Side-chain edits in a minibinder against a Paenibacillus hydrolase

The target was an alpha/beta fold hydrolase from an unclassified Paenibacillus, possibly a single domain of it, with this sequence: MQLYETMVNNQGVYIHVAEVHRKLRNEQTSLVIIPGLSESAEDYIAIMEKLTPRHIVVITLRGRGRSDSPASGYTLEDHISDIDAAICHLELEQFVLMGYSRGVSYQLGYAVQNPERIQV

The starting design was an 88-residue minibinder: MRIVRVVKERELTEDGVDYEAFRLEAEDGTVLRALAAYEIDPRRGRPPFINFIEPLPESERPNPERFVRRRRELVRPFLEWFRRRRRR

All structures and binding outcomes described here were computed, not measured.

The first mutant changed T to I at position 30, in the binder's third strand, where threonine rested against target P115. It was predicted to bind much more weakly, and no reliable complex emerged. Isoleucine would ordinarily suit a proline ring, so the contact did not explain the loss.

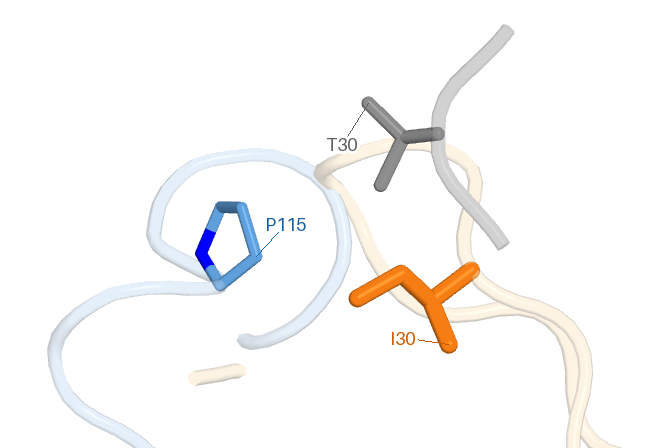
T to I at position 30, overlaid on the earlier pose near target P115, with the old side chain gray, the new one orange and target residues blue. The close-ups each come from a single predicted structure, whose polar contacts are dashed; some don't hold up in repeat predictions, and the text doesn't count them.

The next mutant combined A to V at position 37, P to I at position 48 and R to A at position 71. Binder A37, in the third strand, had no steady partner; loop residue P48 touched target Y100, and helix residue R71 touched target V96. The calculation strongly disfavored the set and could not place it with confidence. Losing the proline may have loosened the loop leading into the fourth strand.

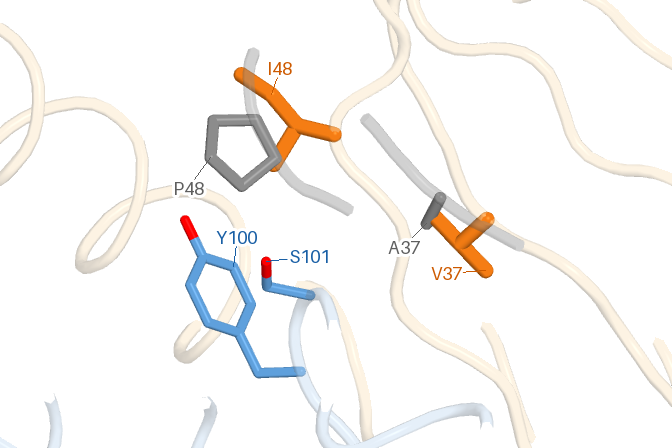
P to I at position 48 and A to V at position 37, with target Y100 and S101.

Three edits then fell in the fourth strand: F to Y at position 49, I to L at position 50 and I to L at position 53. Binder F49 and I53 made backbone hydrogen bonds to target S101 and L97, respectively. F49 also touched target V104, I50 met target M98, and I53 lay against target Q107, L108 and A111. Predicted binding was far weaker, with no dependable pose. Leucine favors strands less than isoleucine does, which may have disturbed the backbone pairing.

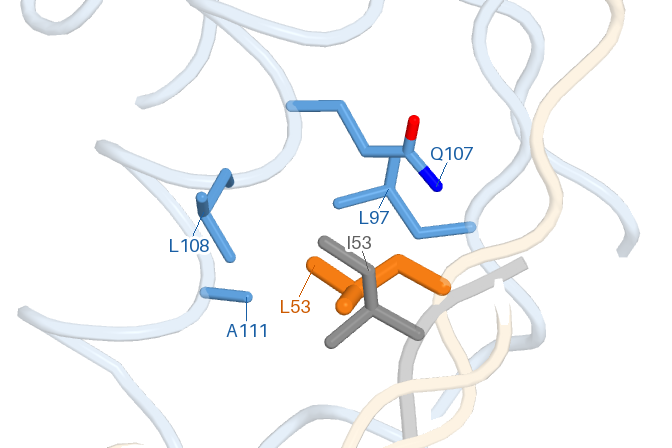
I to L at position 53, with target L97, Q107, L108 and A111.

F to L at position 82 replaced a ring on the binder's helix that met target Y44 and Y100. This mutant was strongly disfavored by the calculation, and its placement was uncertain. The smaller leucine probably could not supply the broad face that phenylalanine offered the tyrosines.

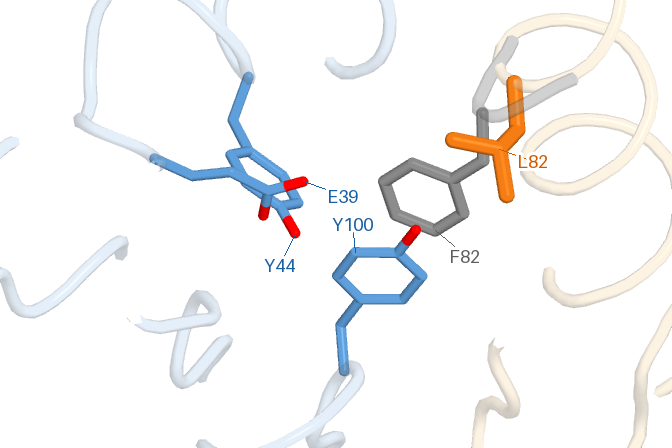
F to L at position 82, with target E39, Y44 and Y100.

L to I at position 32 altered a third-strand residue lying against target A111 and V112. Much weaker binding was predicted, without a credible complex. Since the two side chains are isomers, the likely cause was shape, with the branch moved closer to the backbone.

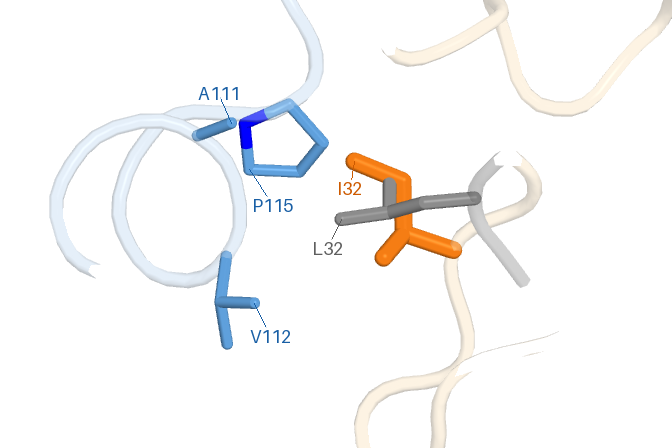
L to I at position 32, with target A111, V112 and P115.

Another mutant carried E to I at position 54, R to S at position 71 and F to M at position 82. Binder E54, in the fourth strand, had touched target V120, while R71 met target V96 and F82 met target Y44 and Y100. The calculation heavily disfavored it and left the binding mode unresolved. Loss of the ring at position 82 was again a plausible cause, though the other edits could have contributed.

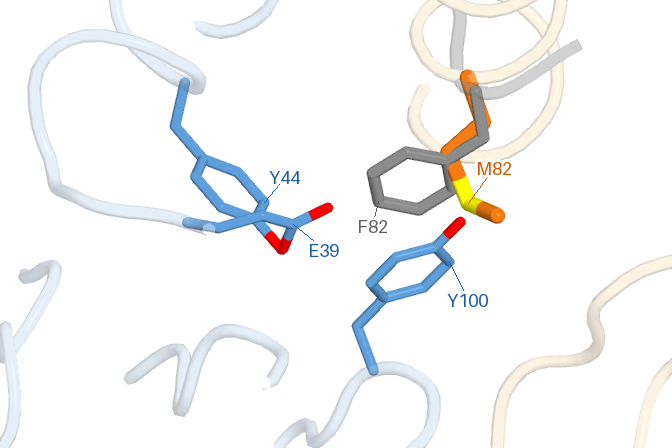
F to M at position 82, overlaid on the earlier pose, with target E39, Y44 and Y100.

L to Q at position 74 put an amide where the binder's helix touched target L31. The mutant was predicted to bind far more weakly and had no well-defined pose. A polar group probably paid a price for leaving water to face this nonpolar surface.

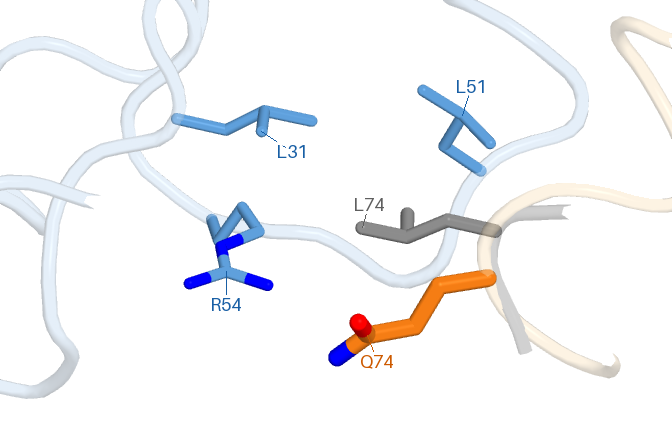
L to Q at position 74, with target L31, L51 and R54.

I to L at position 50 was next joined by F to L at position 78 and F to L at position 82. Binder I50 had met target M98, and F82 the target's tyrosines. F78 had reached from the helix to target I33, Y44, I47, L51 and M98. The combination was strongly disfavored by the calculation, which found no convincing arrangement. Shrinking both rings probably left hollows, but the edit at position 82 had been damaging alone, so the cost of the others was unknown.

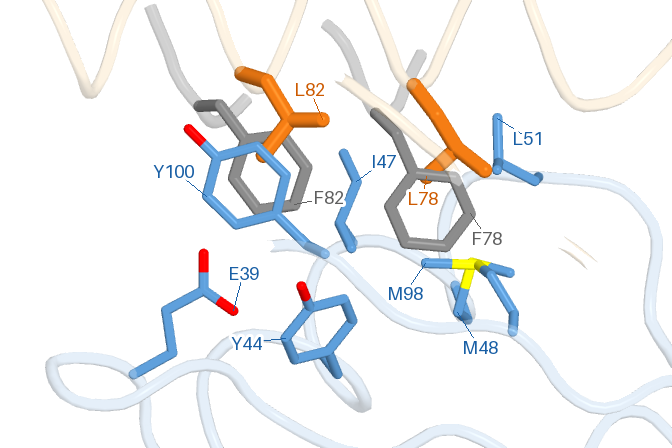
F to L at positions 78 and 82, with target Y44, I47, L51, M98 and Y100.

The starting design then received A to V at position 37, N to L at position 51 and W to F at position 81. Binder A37 had no regular contact. N51, in the fourth strand, paired with the backbone of target G99, touched target V104 and hydrogen-bonded to target Q107. W81, on the helix, lay against target D43 and I47. This mutant was predicted to bind more tightly and became the best design so far.

Binder L51 kept the backbone bonds and traded the side-chain hydrogen bond for packing against target Q107 and L108. F81 met target Y44 and I47, while V37 still had no steady partner. Elsewhere, binder I3 gained a backbone bond to target V112, and binder T30 and L32 lost touch with target P115 and A111, respectively. The smaller ring may have seated the helix better, but no edit could be credited individually.

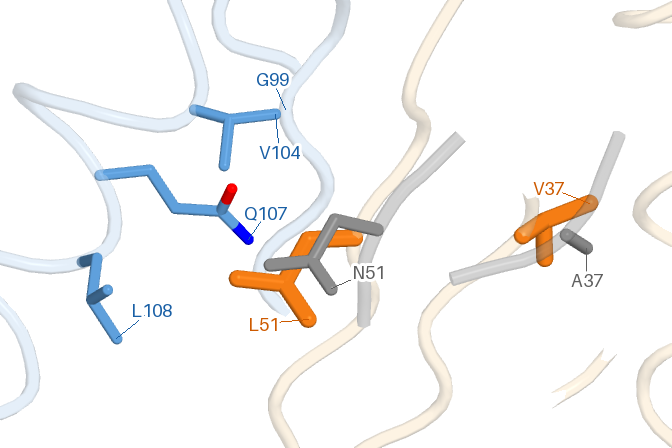
N to L at position 51 and A to V at position 37, with target G99, V104, Q107 and L108.

On that background came R to Y at position 2, L to F at position 51 and F to I at position 52. Binder loop residue R2 had touched target Q113, binder L51 had met target V104, Q107 and L108, and its neighbor F52 had covered target L31, V96 and M98. Predicted binding weakened sharply, and no trustworthy pose remained. A ring at position 51 may have crowded the target helix, or the loss of one at position 52 may have left a gap.

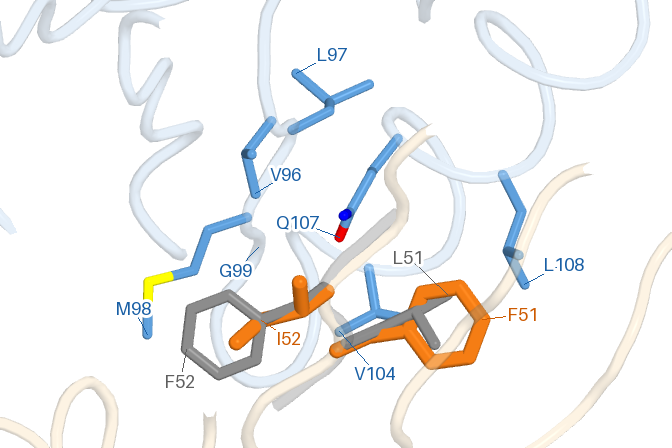
L to F at position 51 and F to I at position 52, with target V96, M98, V104, Q107 and L108.

F to L at position 49 changed a strand residue whose only steady contact was now its backbone bond to target S101. The calculation favored the edit, and it was carried forward. L49 retained the bond and also packed against target Y100, suggesting that leucine fitted where the ring had been contributing little.

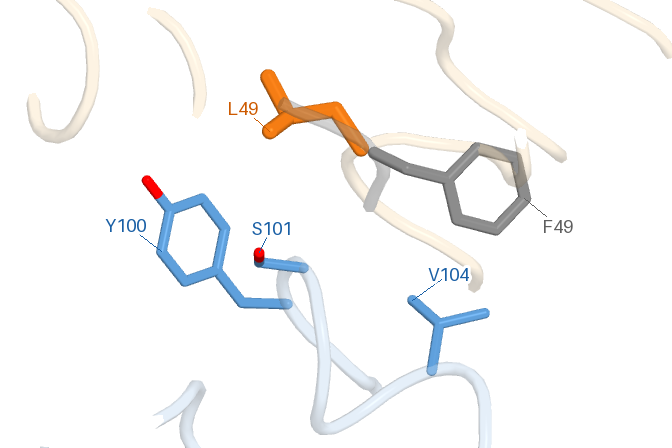
F to L at position 49, with target Y100, S101 and V104.

T to I at position 30 was then tried on the best design so far, in which the threonine touched target P115 and Q119. Tighter binding was predicted, and the edit was kept. I30 held both contacts and added target E116, plausibly through its larger nonpolar surface. The same edit had been strongly disfavored in the starting design, so the intervening changes had perhaps altered how this strand met the target.

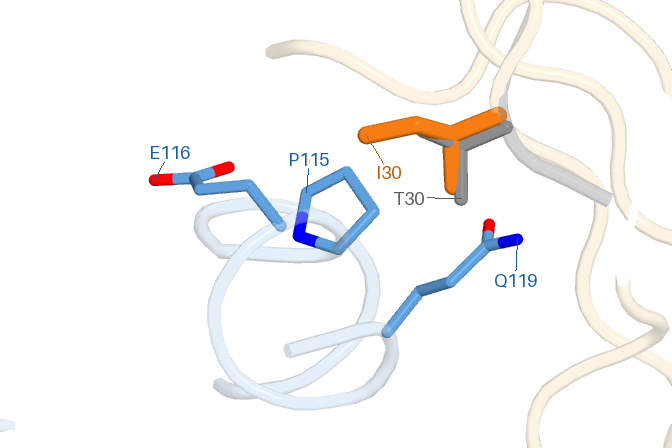
T to I at position 30, with target P115, E116 and Q119.

The following mutant combined L to N at position 51, P to I at position 77 and R to Q at position 88. The binder's leucine had packed against target V104, Q107 and L108, helix residue P77 had touched target L51, and terminal R88 had no steady partner. Favored by the calculation, this became the best design so far.

Binder N51 recovered its side-chain hydrogen bond to target Q107, I77 reached target I47 as well as L51, and Q88 made no lasting contact. Replacing proline may have both regularized the helix and enlarged its nonpolar face. Position 51 had now moved in both directions within favored mutants, so neither asparagine nor leucine was shown to be superior.

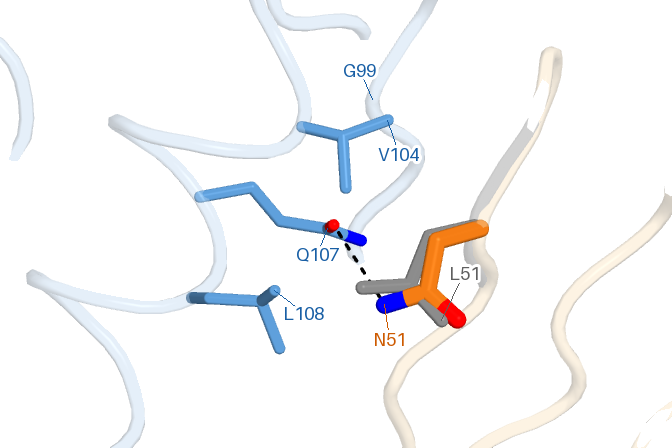
L to N at position 51, with target G99, V104, Q107 and L108.

V to A at position 75 trimmed a helix residue with no consistent target contact. Predicted binding was about the same, and the edit was not kept. Alanine also made no steady contact, which probably explained the indifference despite small packing shifts elsewhere.

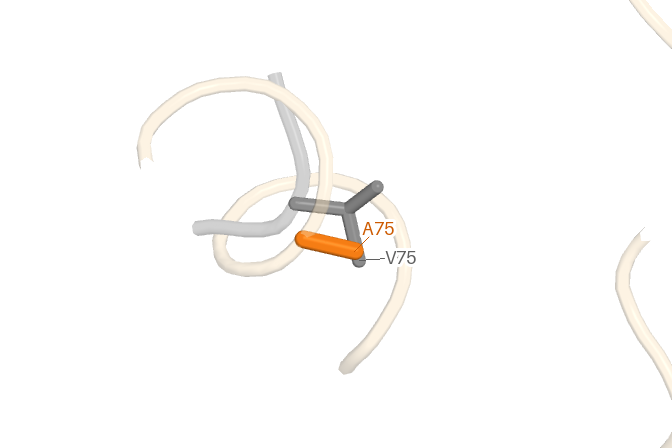
V to A at position 75, with no target residue near enough to be drawn.

Next came L to H at position 32, I to L at position 53 and R to F at position 85. Binder L32 had touched target P115 and I118, and I53 had paired with target L97 while packing against target Q107, L108 and A111. R85, on the helix, had formed a salt bridge with target E39 and a hydrogen bond to the backbone of target D43. The mutant was predicted to bind much more weakly and could not be reliably positioned. Added polarity, altered branching or the lost charge pair could each have been responsible.

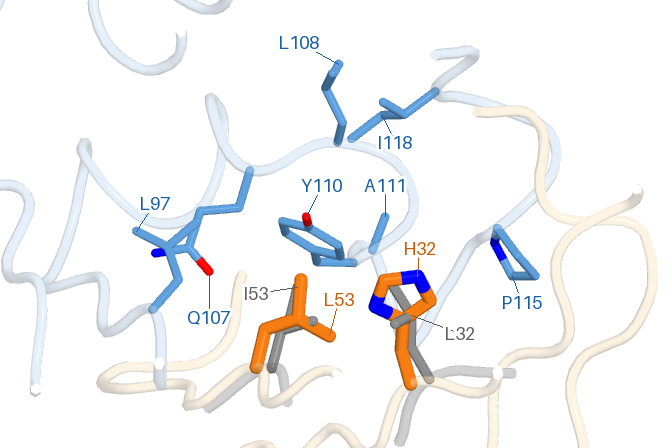
I to L at position 53 and L to H at position 32, with target L97, Q107, L108, A111, P115 and I118.

A further mutant carried A to S at position 34, R to A at position 71 and V to A at position 75. Binder A34, in the third strand, and V75 had no steady partners, and R71 only grazed target V96. The calculation showed essentially no preference, and the edits were not retained. None of the new residues engaged the target consistently, suggesting that these positions were peripheral. With the edits at positions 37 and 71 both tolerated in later backgrounds, P to I at position 48 became the likeliest, though unproven, cause of the second mutant's loss.

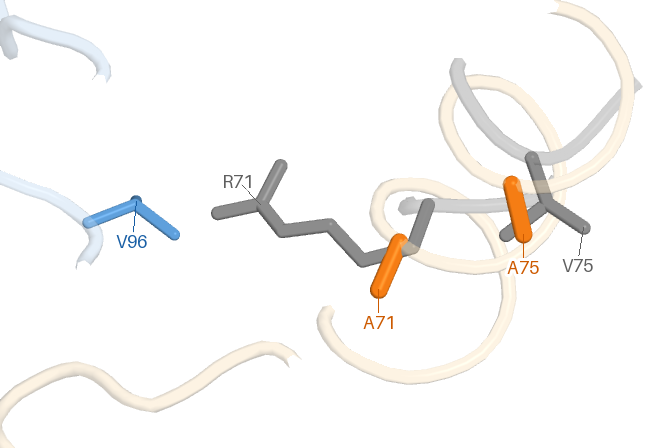
R to A at position 71 and V to A at position 75, with target V96.

The best design overall differed from the start by I30, V37, L49, I77, F81 and Q88, and was predicted to bind far more tightly. Its sequence was: MRIVRVVKERELTEDGVDYEAFRLEAEDGIVLRALAVYEIDPRRGRPPLINFIEPLPESERPNPERFVRRRRELVRIFLEFFRRRRRQ

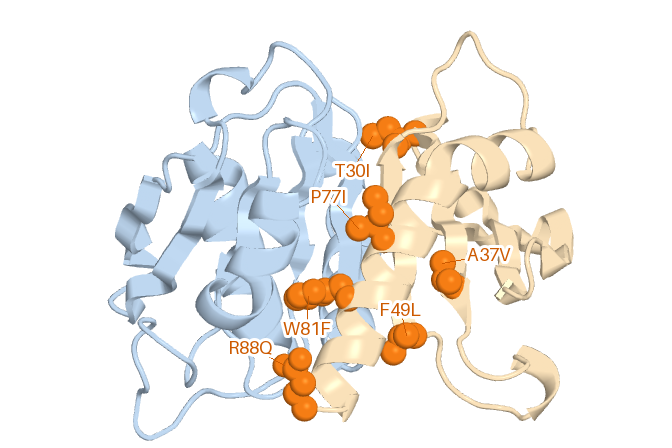
The whole final complex, with the target pale blue, the binder pale orange and side chains that differ from the start as orange spheres.

Against this target, the predictions favored a binder strand whose positions 49, 51 and 53 paired with the backbone of target S101, G99 and L97. Leucine was preferred to phenylalanine at position 49, and either asparagine or leucine served at 51. Every favored design kept I50, F52 and I53, although these were only changed alongside other edits. Nearby, the patch around target P115 suited leucine at binder position 32 and, once other edits were present, isoleucine at 30.

The predictions also favored a nonpolar helix face, made of binder L74, I77, F78, F81 and F82, over target Y44, I47, L51, M98 and Y100, with binder R85 meeting target E39. Positions 34, 71 and 75 tolerated small side chains. The clearest things to avoid were losing the ring at position 82, placing a polar residue at 74 and shifting the branch at 32, and position 30 showed that an edit's predicted value could depend on the rest of the design.